# Side-chain changes in a minibinder designed against a hemerythrin domain-containing protein

The target was a hemerythrin domain-containing protein from a Deltaproteobacteria bacterium.

Target sequence: MGRRHESLIPLSHEHHDALLLAWRIRTGDLSKREPELRAQHVSAFFEYRLIKHLKLEEELLFPALRAVLGVEASLIDVLLSDHHELRAKAAAIKAGVNDQVDSFCGLLEQHIRTEERQLFVLAENRMAPDEMVELGRQIRARLSEGRSNCEIHGNRLEAEDGFAQS

Starting binder sequence: SMRRAARLDLAYAAERRRLSPEEKAAFKAEVAAAFRDAVADDPNFDYLDEWPDDEVVGVHERNYDELGPRGYFEMAVGGPLTDDDR

A model of the two together, with the target as the first chain:
Amino acid sequence: MGRRHESLIPLSHEHHDALLLAWRIRTGDLSKREPELRAQHVSAFFEYRLIKHLKLEEELLFPALRAVLGVEASLIDVLLSDHHELRAKAAAIKAGVNDQVDSFCGLLEQHIRTEERQLFVLAENRMAPDEMVELGRQIRARLSEGRSNCEIHGNRLEAEDGFAQS
Amino acid sequence: SMRRAARLDLAYAAERRRLSPEEKAAFKAEVAAAFRDAVADDPNFDYLDEWPDDEVVGVHERNYDELGPRGYFEMAVGGPLTDDDR
């Protein structure tokens, strides 16, 4: 089974976008830019994309998995600690502590890899098929609510705000 | 490079409605290959070996649809879209 379960694919796609941000900061075109500009890109991504992703995991994914993980549920405590630390670093970066940008990206990369390589694998192995399908429905509904609000007010507005606020 | 990969994503998104299924498949393969090459040295992207070309391109298409051409390019590249990029 080399493919991610369909219910988790939307989260893996959001992880792809987050890893791409981190790559841009540490390796790509932003790696050689001014610290303030790098911080602005991180803050914009956090505010417009990552906050929603973290809340979705905290409200839907983690509670569902905690119920089935038994002794491995401590992994969720580690991941929640990462979420808290990501928020703290993002707040510091927004407040002008630009030297937190690289550690933010490093934490984000490590966090995502832990979710993909450990948490999602456990979910695929431990959740009953019908529970996984229902979780997937809830995830997709949550993601659609965010997109529908933007489309009601205009696709260009949310897209421009996502970049322009950096 | 990532700039080249982003330009190919934009070109595909602009042309996709006019392409046959076979032309789409070939173009998607080119787009996905350019992206995989741009990040080839970063082990954080090793999961792309497991993604079909349609999945790579599809995520980028969704971002294009949500952000528009300028917004998508700037997200992927970290700099402005210029006429040379079109």
């Amino acid at each position: 089974m080399g493919r991610r379960h369909e219910s988790l694919i939307p989260l893996s796609h959001e992880h792809h976008d987050a890893l791409l941000l981190a790559w841009r900061i540490r390796t790509g075109d932003l790696s050689k830019r001014e610290p303030e500009l790098r911080a602005q890109h991180v803050s914009a991504f956090f505010e417009y994309r990552l906050i929603k992703h973290l809340k979705l995991e905290e409200e839907l994914l983690f509670p569902a998995l905690r119920a089935v993980l038994g002794v491995e549920a401590s992994l969720i405590d580690v991941l929640l600690s990462d979420h808290h630390e990501l928020r703290a670093k993002a707040a510091a970066i927004k407040a002008g502590v630009n030297d937190q940008v690289d550690s933010f990206c490093g934490l984000l990369e490590q966090h995502i890899r832990t979710e993909e390589r450990q948490l999602f694998v456990l979910a695929e192995n431990r959740m009953a098929p019908d529970e996984m399908v229902e979780l997937g429905r809830q995830i997709r509904a949550r993601l659609s609510e965010g997109r529908s609000n933007c489309e009601i007010h205009g696709n260009r507005l949310e897209a421009e705000d996502g970049f322009a606020q950096s | 490079s990532m700039r080249r990969a982003a330009r190919l994503d934009l070109a595909y998104a602009a042309e996709r409605r006019r392409l046959s299924p076979e032309e789409k498949a070939a173009f998607k393969a080119e787009v996905a290959a350019a992206f995989r090459d741009a990040v080839a040295d970063d082990p954080n992207f090793d999961y792309l070996d497991e993604w079909p070309d349609d999945e790579v391109v599809g995520v980028h298409e969704r971002n294009y649809d949500e952000l528009g051409p300028r917004g998508y390019f700037e997200m992927a590249v970290g700099g402005p879209l210029t006429d040379d990029d079109r």

All structures and effects on binding described here were computed, and none was measured experimentally.

## M75P

With M75P, computed binding went down sharply from that of the starting design, the initial parent sequence. Binder Met75, in helix 5, had made a backbone hydrogen bond to target Arg24. The proline instead lay against target Arg147 in a different binding orientation. Its rigid ring may have distorted a segment that flexible methionine suited.

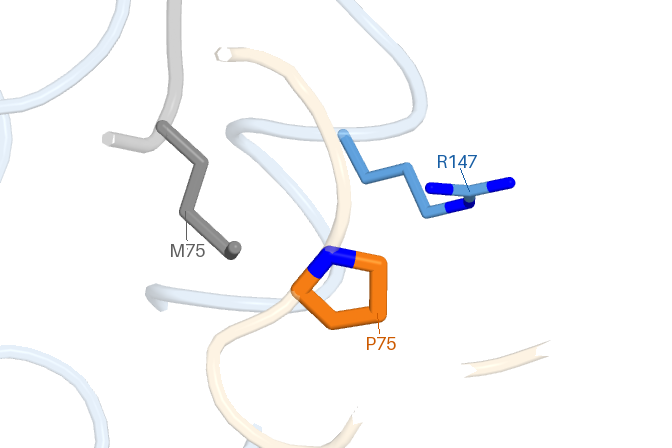
M75P near target Arg147, with the parent superposed on the new pose (old side chain gray, new one orange, target residues blue). Dashes in these pictures mark polar contacts in a single prediction; some don't hold up in repeat predictions, and the text doesn't count them.

## R3Q/Y47F

R3Q/Y47F was inferior to the parent sequence by the score. In binder helix 1, Gln3 lost the arginine's marginal contact with target Asp29. In helix 3, Phe47 rested against target His16 and Leu19 but lacked the tyrosine's hydrogen bond to His16, and the binder shifted. Removal of the hydroxyl was a plausible cause, although the two changes were not separated.

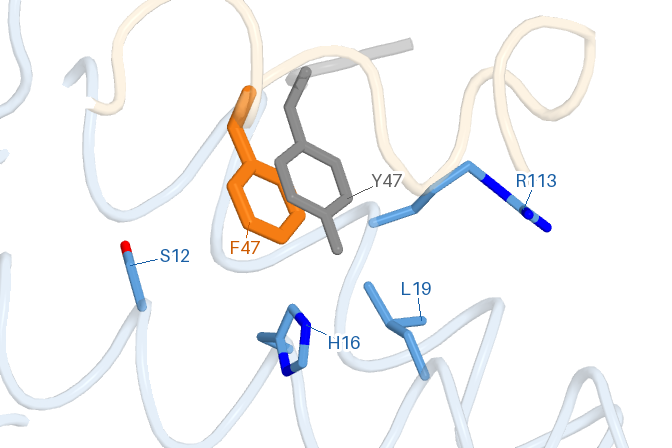
Y47F beside target Ser12, His16, Leu19 and Arg113.

## F45T/P52W

F45T/P52W was expected to hurt binding greatly. Both changes lay in binder loops, where Phe45 had covered target Leu19 and Trp23 and Pro52 had only grazed target Arg3. The variant could not be placed reliably on the target. Small, polar threonine was probably a poor substitute for an aromatic ring on this hydrophobic patch, though the bulky tryptophan may also have contributed.

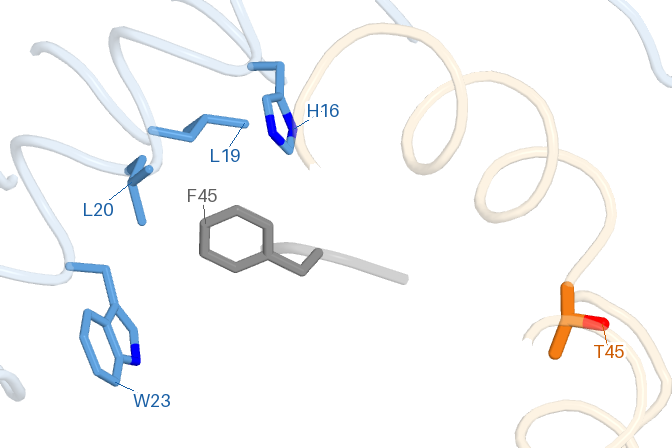
F45T superposed on the parent pose, with target His16, Leu19, Leu20 and Trp23.

## P69D/Y72D

Computed binding fell steeply with P69D/Y72D. Neither helix 5 position held a lasting target contact before or after. The binder nevertheless shifted, losing the salt bridge from its Glu55 to target Arg3 and the hydrogen bond from its His60 to target His16. The two new carboxylates may have acted indirectly by unsettling the helix.

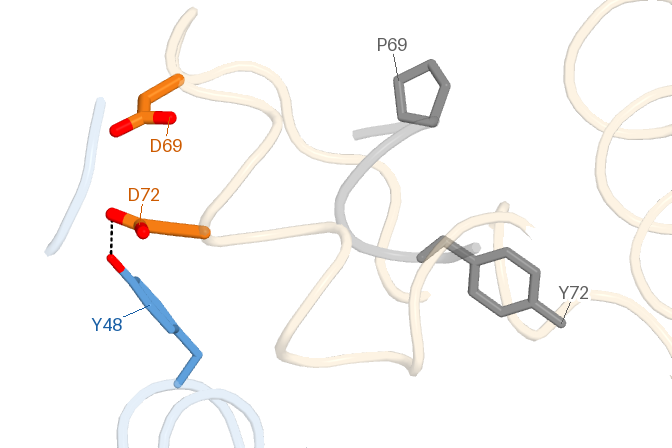
P69D/Y72D near target Tyr48, with the parent superposed on the new pose.

## R70A

R70A left computed binding essentially unchanged and was not carried forward. Neither arginine nor alanine at this helix 5 position engaged the target steadily. Elsewhere, binder Leu48 and Val59 gained contact with target His16, while binder Phe35 left target His16 and Leu20.

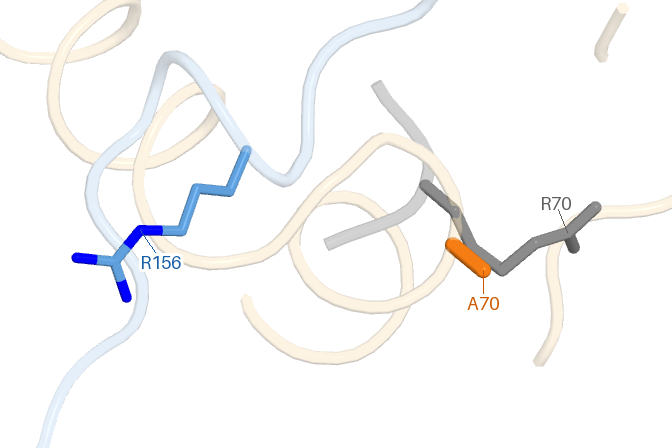
R70A with target Arg156.

## F27R/A40P

The F27R/A40P variant was far inferior by the score. Binder position 27, in helix 2, had no stable target contact with either side chain. The new loop residue Pro40 reached target Trp23, but the binder shifted: its Met2 lost Trp23, and its Phe35 lost target His16 and Leu20. Either the new charge or the stiffer loop could have disturbed the fold.

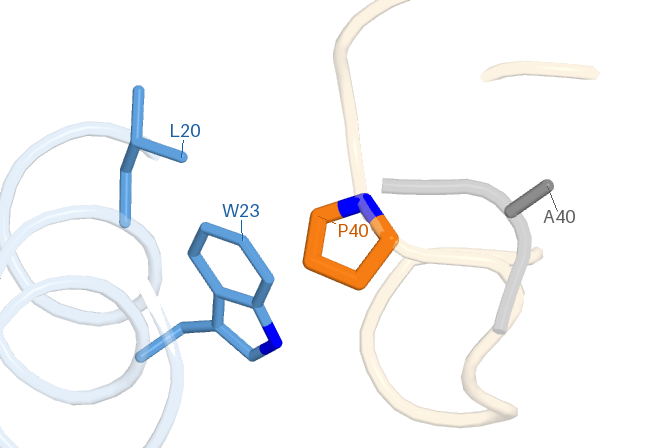
A40P beside target Leu20 and Trp23.

## F27R/T82S

F27R/T82S was expected to hurt binding severely. The binder adopted a different orientation, although neither position 27 nor loop position 82 touched the target consistently, so direct contacts offered no explanation. Both variants containing F27R fared badly, suggesting a structural role for binder Phe27, but that change was never tested alone.

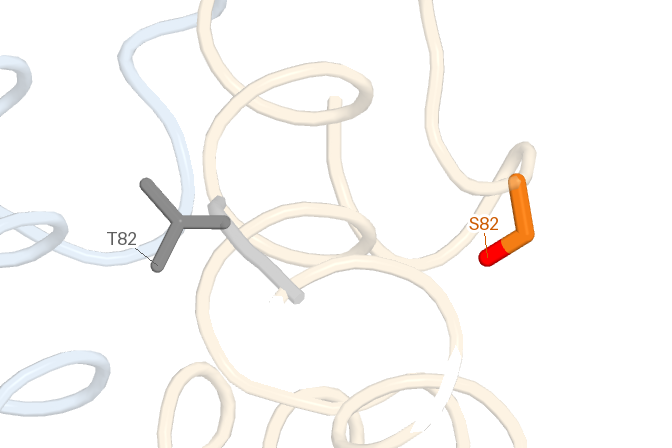
T82S, with the parent superposed on the new pose and no target residue close enough to draw.

## E74S/A76I

Computed binding went up with E74S/A76I, and this variant became the parent sequence. In binder helix 5, Glu74 had made a backbone hydrogen bond to target Arg24, which Ser74 only brushed. Ala76 had scarcely reached that arginine, whereas Ile76 settled against target Leu20. Binder Asp42 also gained a salt bridge to target Arg26, while binder Met2 left Leu20. The larger aliphatic side chain plausibly suited the leucine surface, but its effect could not be separated from that of the serine.

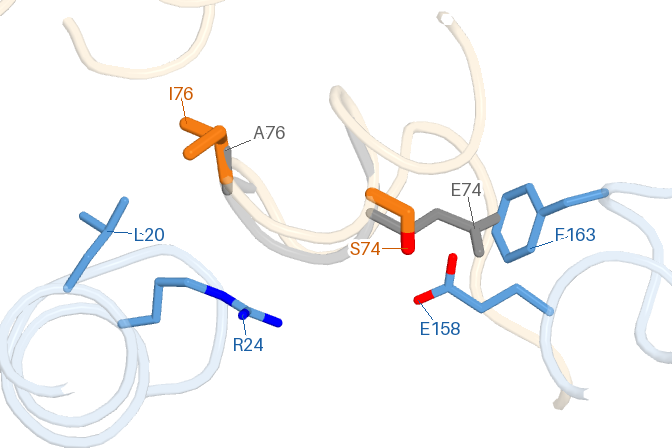
E74S/A76I with target Leu20, Arg24, Glu158 and Phe163.

## S74A

S74A was about level with the new parent sequence by the score, and serine was retained. Binder Ala74 made only glancing contacts with target Arg24, His41 and Leu157. As the binder shifted, its Met2 regained target Leu20 and its Asp46 lost a salt bridge to target Arg117. The serine hydroxyl therefore appeared dispensable.

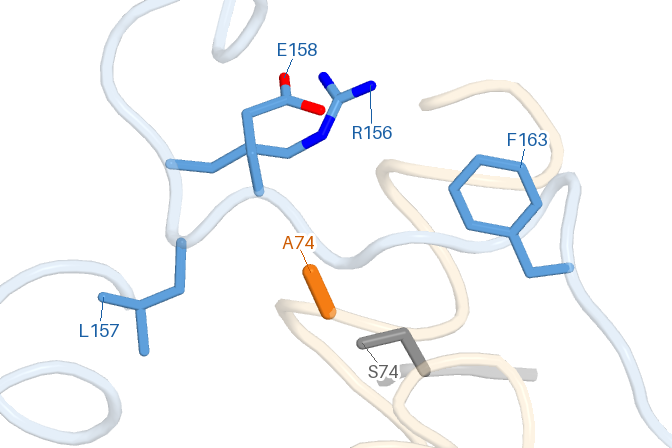
S74A near target Arg156, Leu157, Glu158 and Phe163.

## F45K/R62Y

F45K/R62Y brought a large drop in computed binding. Binder Arg62, in helix 4, had been in only faint contact with target His13, whereas binder Phe45 had sat on target Leu19 and Trp23. No dependable arrangement of the complex emerged. As with threonine, a polar replacement at position 45 probably mismatched the hydrophobic patch, though a second change again prevented firm attribution.

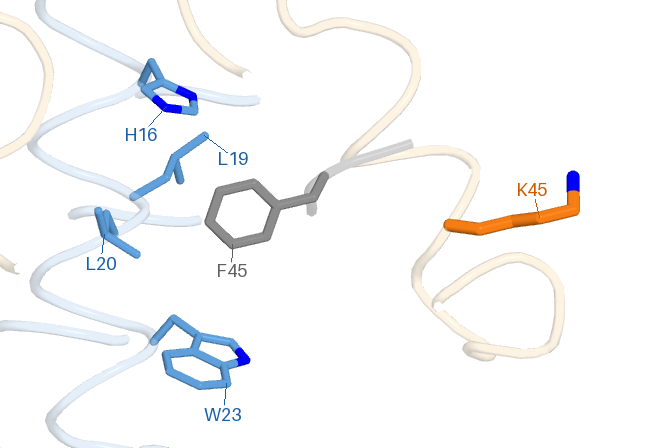
F45K superposed on the parent pose, with target His16, Leu19, Leu20 and Trp23.

## E55R/I76F

E55R/I76F was expected to hurt binding. Binder Glu55, in helix 4, had formed a salt bridge with target Arg3 and a hydrogen bond with target His13. Arg55 exchanged these for a hydrogen bond to the backbone of target Met1. Binder Phe76 kept the contact with target Leu20 and added a backbone hydrogen bond to target Arg24. Reversing the charge beside an arginine was a likely penalty, although the larger ring may have contributed.

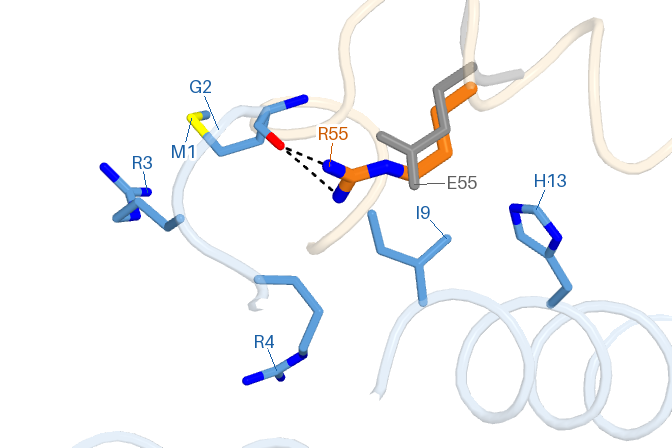
E55R with target residues including Met1, Arg3, Ile9 and His13.

## V59W/D83E

By the score, V59W/D83E was much inferior to the parent sequence. Binder Val59, in helix 4, had touched target His13. Trp59 also spread over target His16, Asp17 and Leu20 and hydrogen-bonded to Asp17, while loop position 83 remained without steady contact. Binder Met2 and Asp42, however, both lost target Trp23. The indole may have gained its local contacts by displacing the rest of the interface.

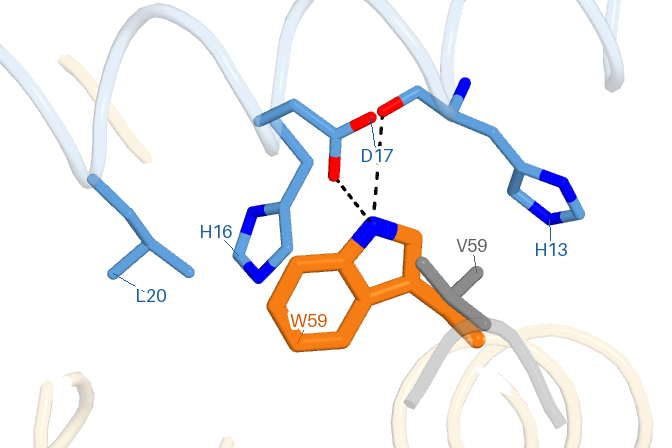
V59W beside target His13, His16, Asp17 and Leu20.

## L67A/I76L

Computed binding went down with L67A/I76L. Shortening binder Leu67 in helix 4 removed a slight contact with target Arg49, and neighbouring Glu66 lost its salt bridge to that arginine. Binder Leu76 still met target Leu20 and added a backbone hydrogen bond to target Arg24. Either the losses at Arg49 or the altered branching at position 76 could have been responsible.

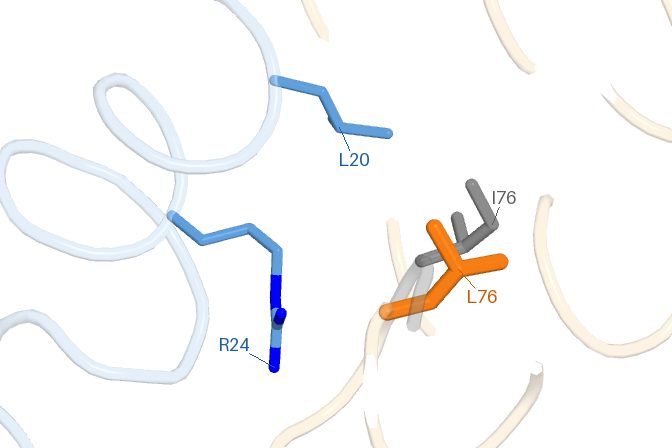
I76L with target Leu20 and Arg24.

## G71L

G71L was expected to help binding and was carried into the parent sequence. Glycine at this helix 5 position had made no lasting contact, whereas leucine lay against target Glu158. The binder shifted so that its Met2 met target Leu20 and its Tyr47 and Leu48 pressed on target His16, while its Phe35 withdrew from both. Leucine may have both enlarged the contact surface and steadied the helix, since it favors helical structure more than glycine does.

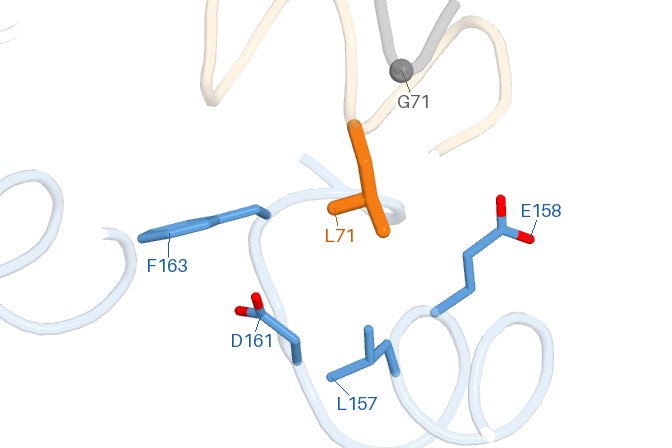
G71L near target Leu157, Glu158, Asp161 and Phe163.

## D42E

D42E was inferior by the score to the updated parent sequence. The binder's loop residue Asp42 had contacted target Trp23 and formed a salt bridge with target Arg26, despite lying near the like charge of target Glu109. Glu42 avoided Glu109 and added a hydrogen bond to Trp23, but lost the salt bridge, and binder Val39 came away from Trp23. With charge conserved, the extra methylene probably spoiled the fit.

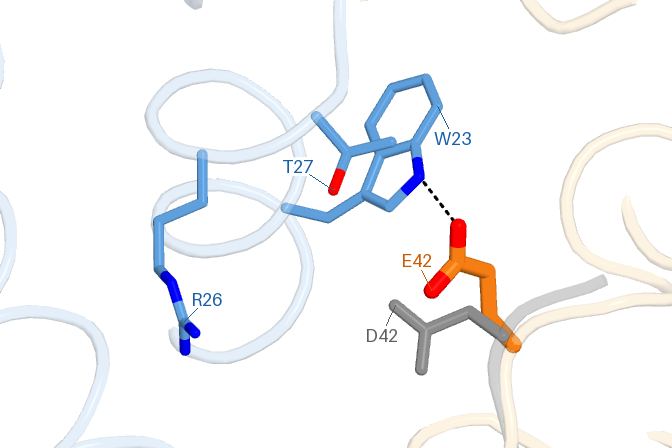
D42E beside target Trp23, Arg26 and Thr27.

## M75F/D85A

With M75F/D85A, computed binding went down markedly. Binder Met75 had lain against target Ala44 and Tyr48 and made a backbone hydrogen bond to target Arg24. Phe75 instead met target Leu20 in a different binding orientation, and loop position 85 had no stable contact in either form. Together with M75P, this suggested a preference for methionine's flexible chain, although an effect of D85A was not excluded.

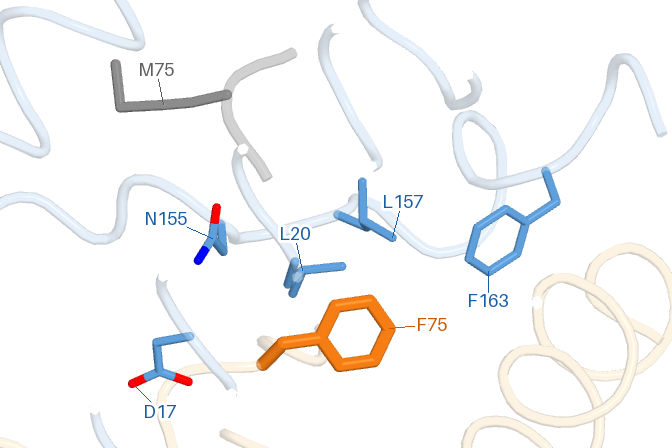
M75F near target Asp17, Leu20, Asn155, Leu157 and Phe163, with the parent superposed on the new pose.

## R70Y

R70Y was expected to hurt binding substantially. The binder docked differently, yet neither side chain at position 70 held a steady target contact, so the contacts did not explain the result. Alanine had been tolerated in an earlier parent sequence, which pointed to the added ring more than the lost charge.

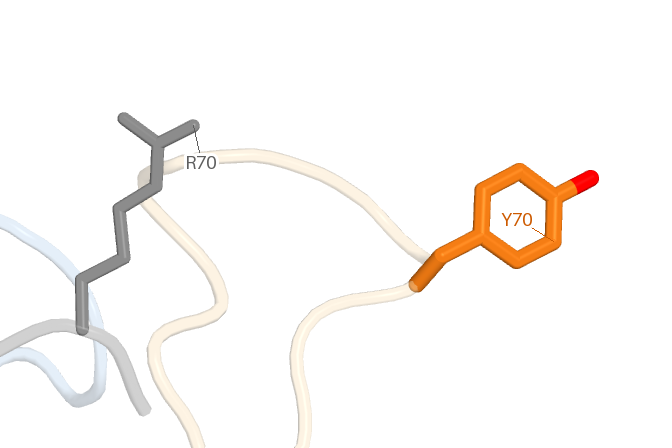
R70Y, with the parent superposed on the new pose and no target residue close enough to draw.

## G71L/E74S/A76I and the preferences of the target

The best design carried G71L/E74S/A76I, all in helix 5. It was superior to the starting design by the score, and its interface was predicted with confidence.

Final binder sequence: SMRRAARLDLAYAAERRRLSPEEKAAFKAEVAAAFRDAVADDPNFDYLDEWPDDEVVGVHERNYDELGPRLYFSMIVGGPLTDDDR

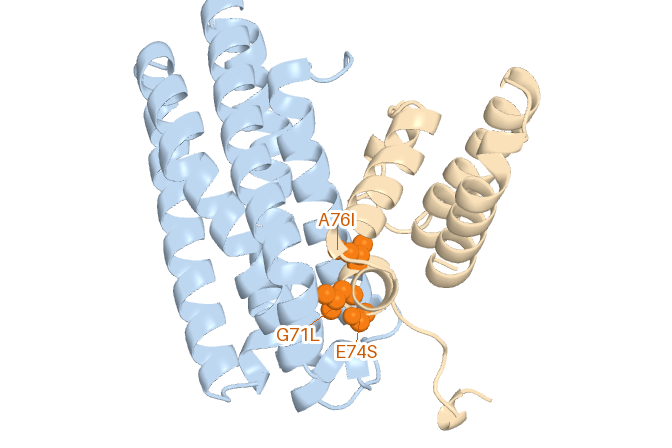
The whole complex, with the target pale blue, the binder pale orange and the G71L/E74S/A76I side chains as orange spheres.

The predictions favored a binder that covered target Leu19, Leu20 and Trp23 with nonpolar side chains, here Met2, Val39 and the aromatic Phe45. Around target His13 and His16, they favored a mix of packing and hydrogen bonds, supplied by binder residues including Tyr47, Trp51, a compact Val59 and His60. Acidic side chains suited the flanking arginines: binder Glu55 paired with target Arg3, and binder Asp42, preferred over glutamate, with target Arg26.

In helix 5, the predictions favored leucine at 71 against target Glu158 and methionine at 75 against target Ala44 and Tyr48. They also favored a small residue at 74 combined with isoleucine at 76, which in the final model lay against target Asp17. Of the retained changes, only G71L was shown to raise computed binding alone.

The predictions disfavored proline at binder position 75 and tyrosine at 70. On the less certain evidence of paired changes, they also argued against polar residues at 45, charge reversal at 55, large rings at 59 or 75, and new charges at 27, 69 or 72, even though these last positions made no steady contact with the target.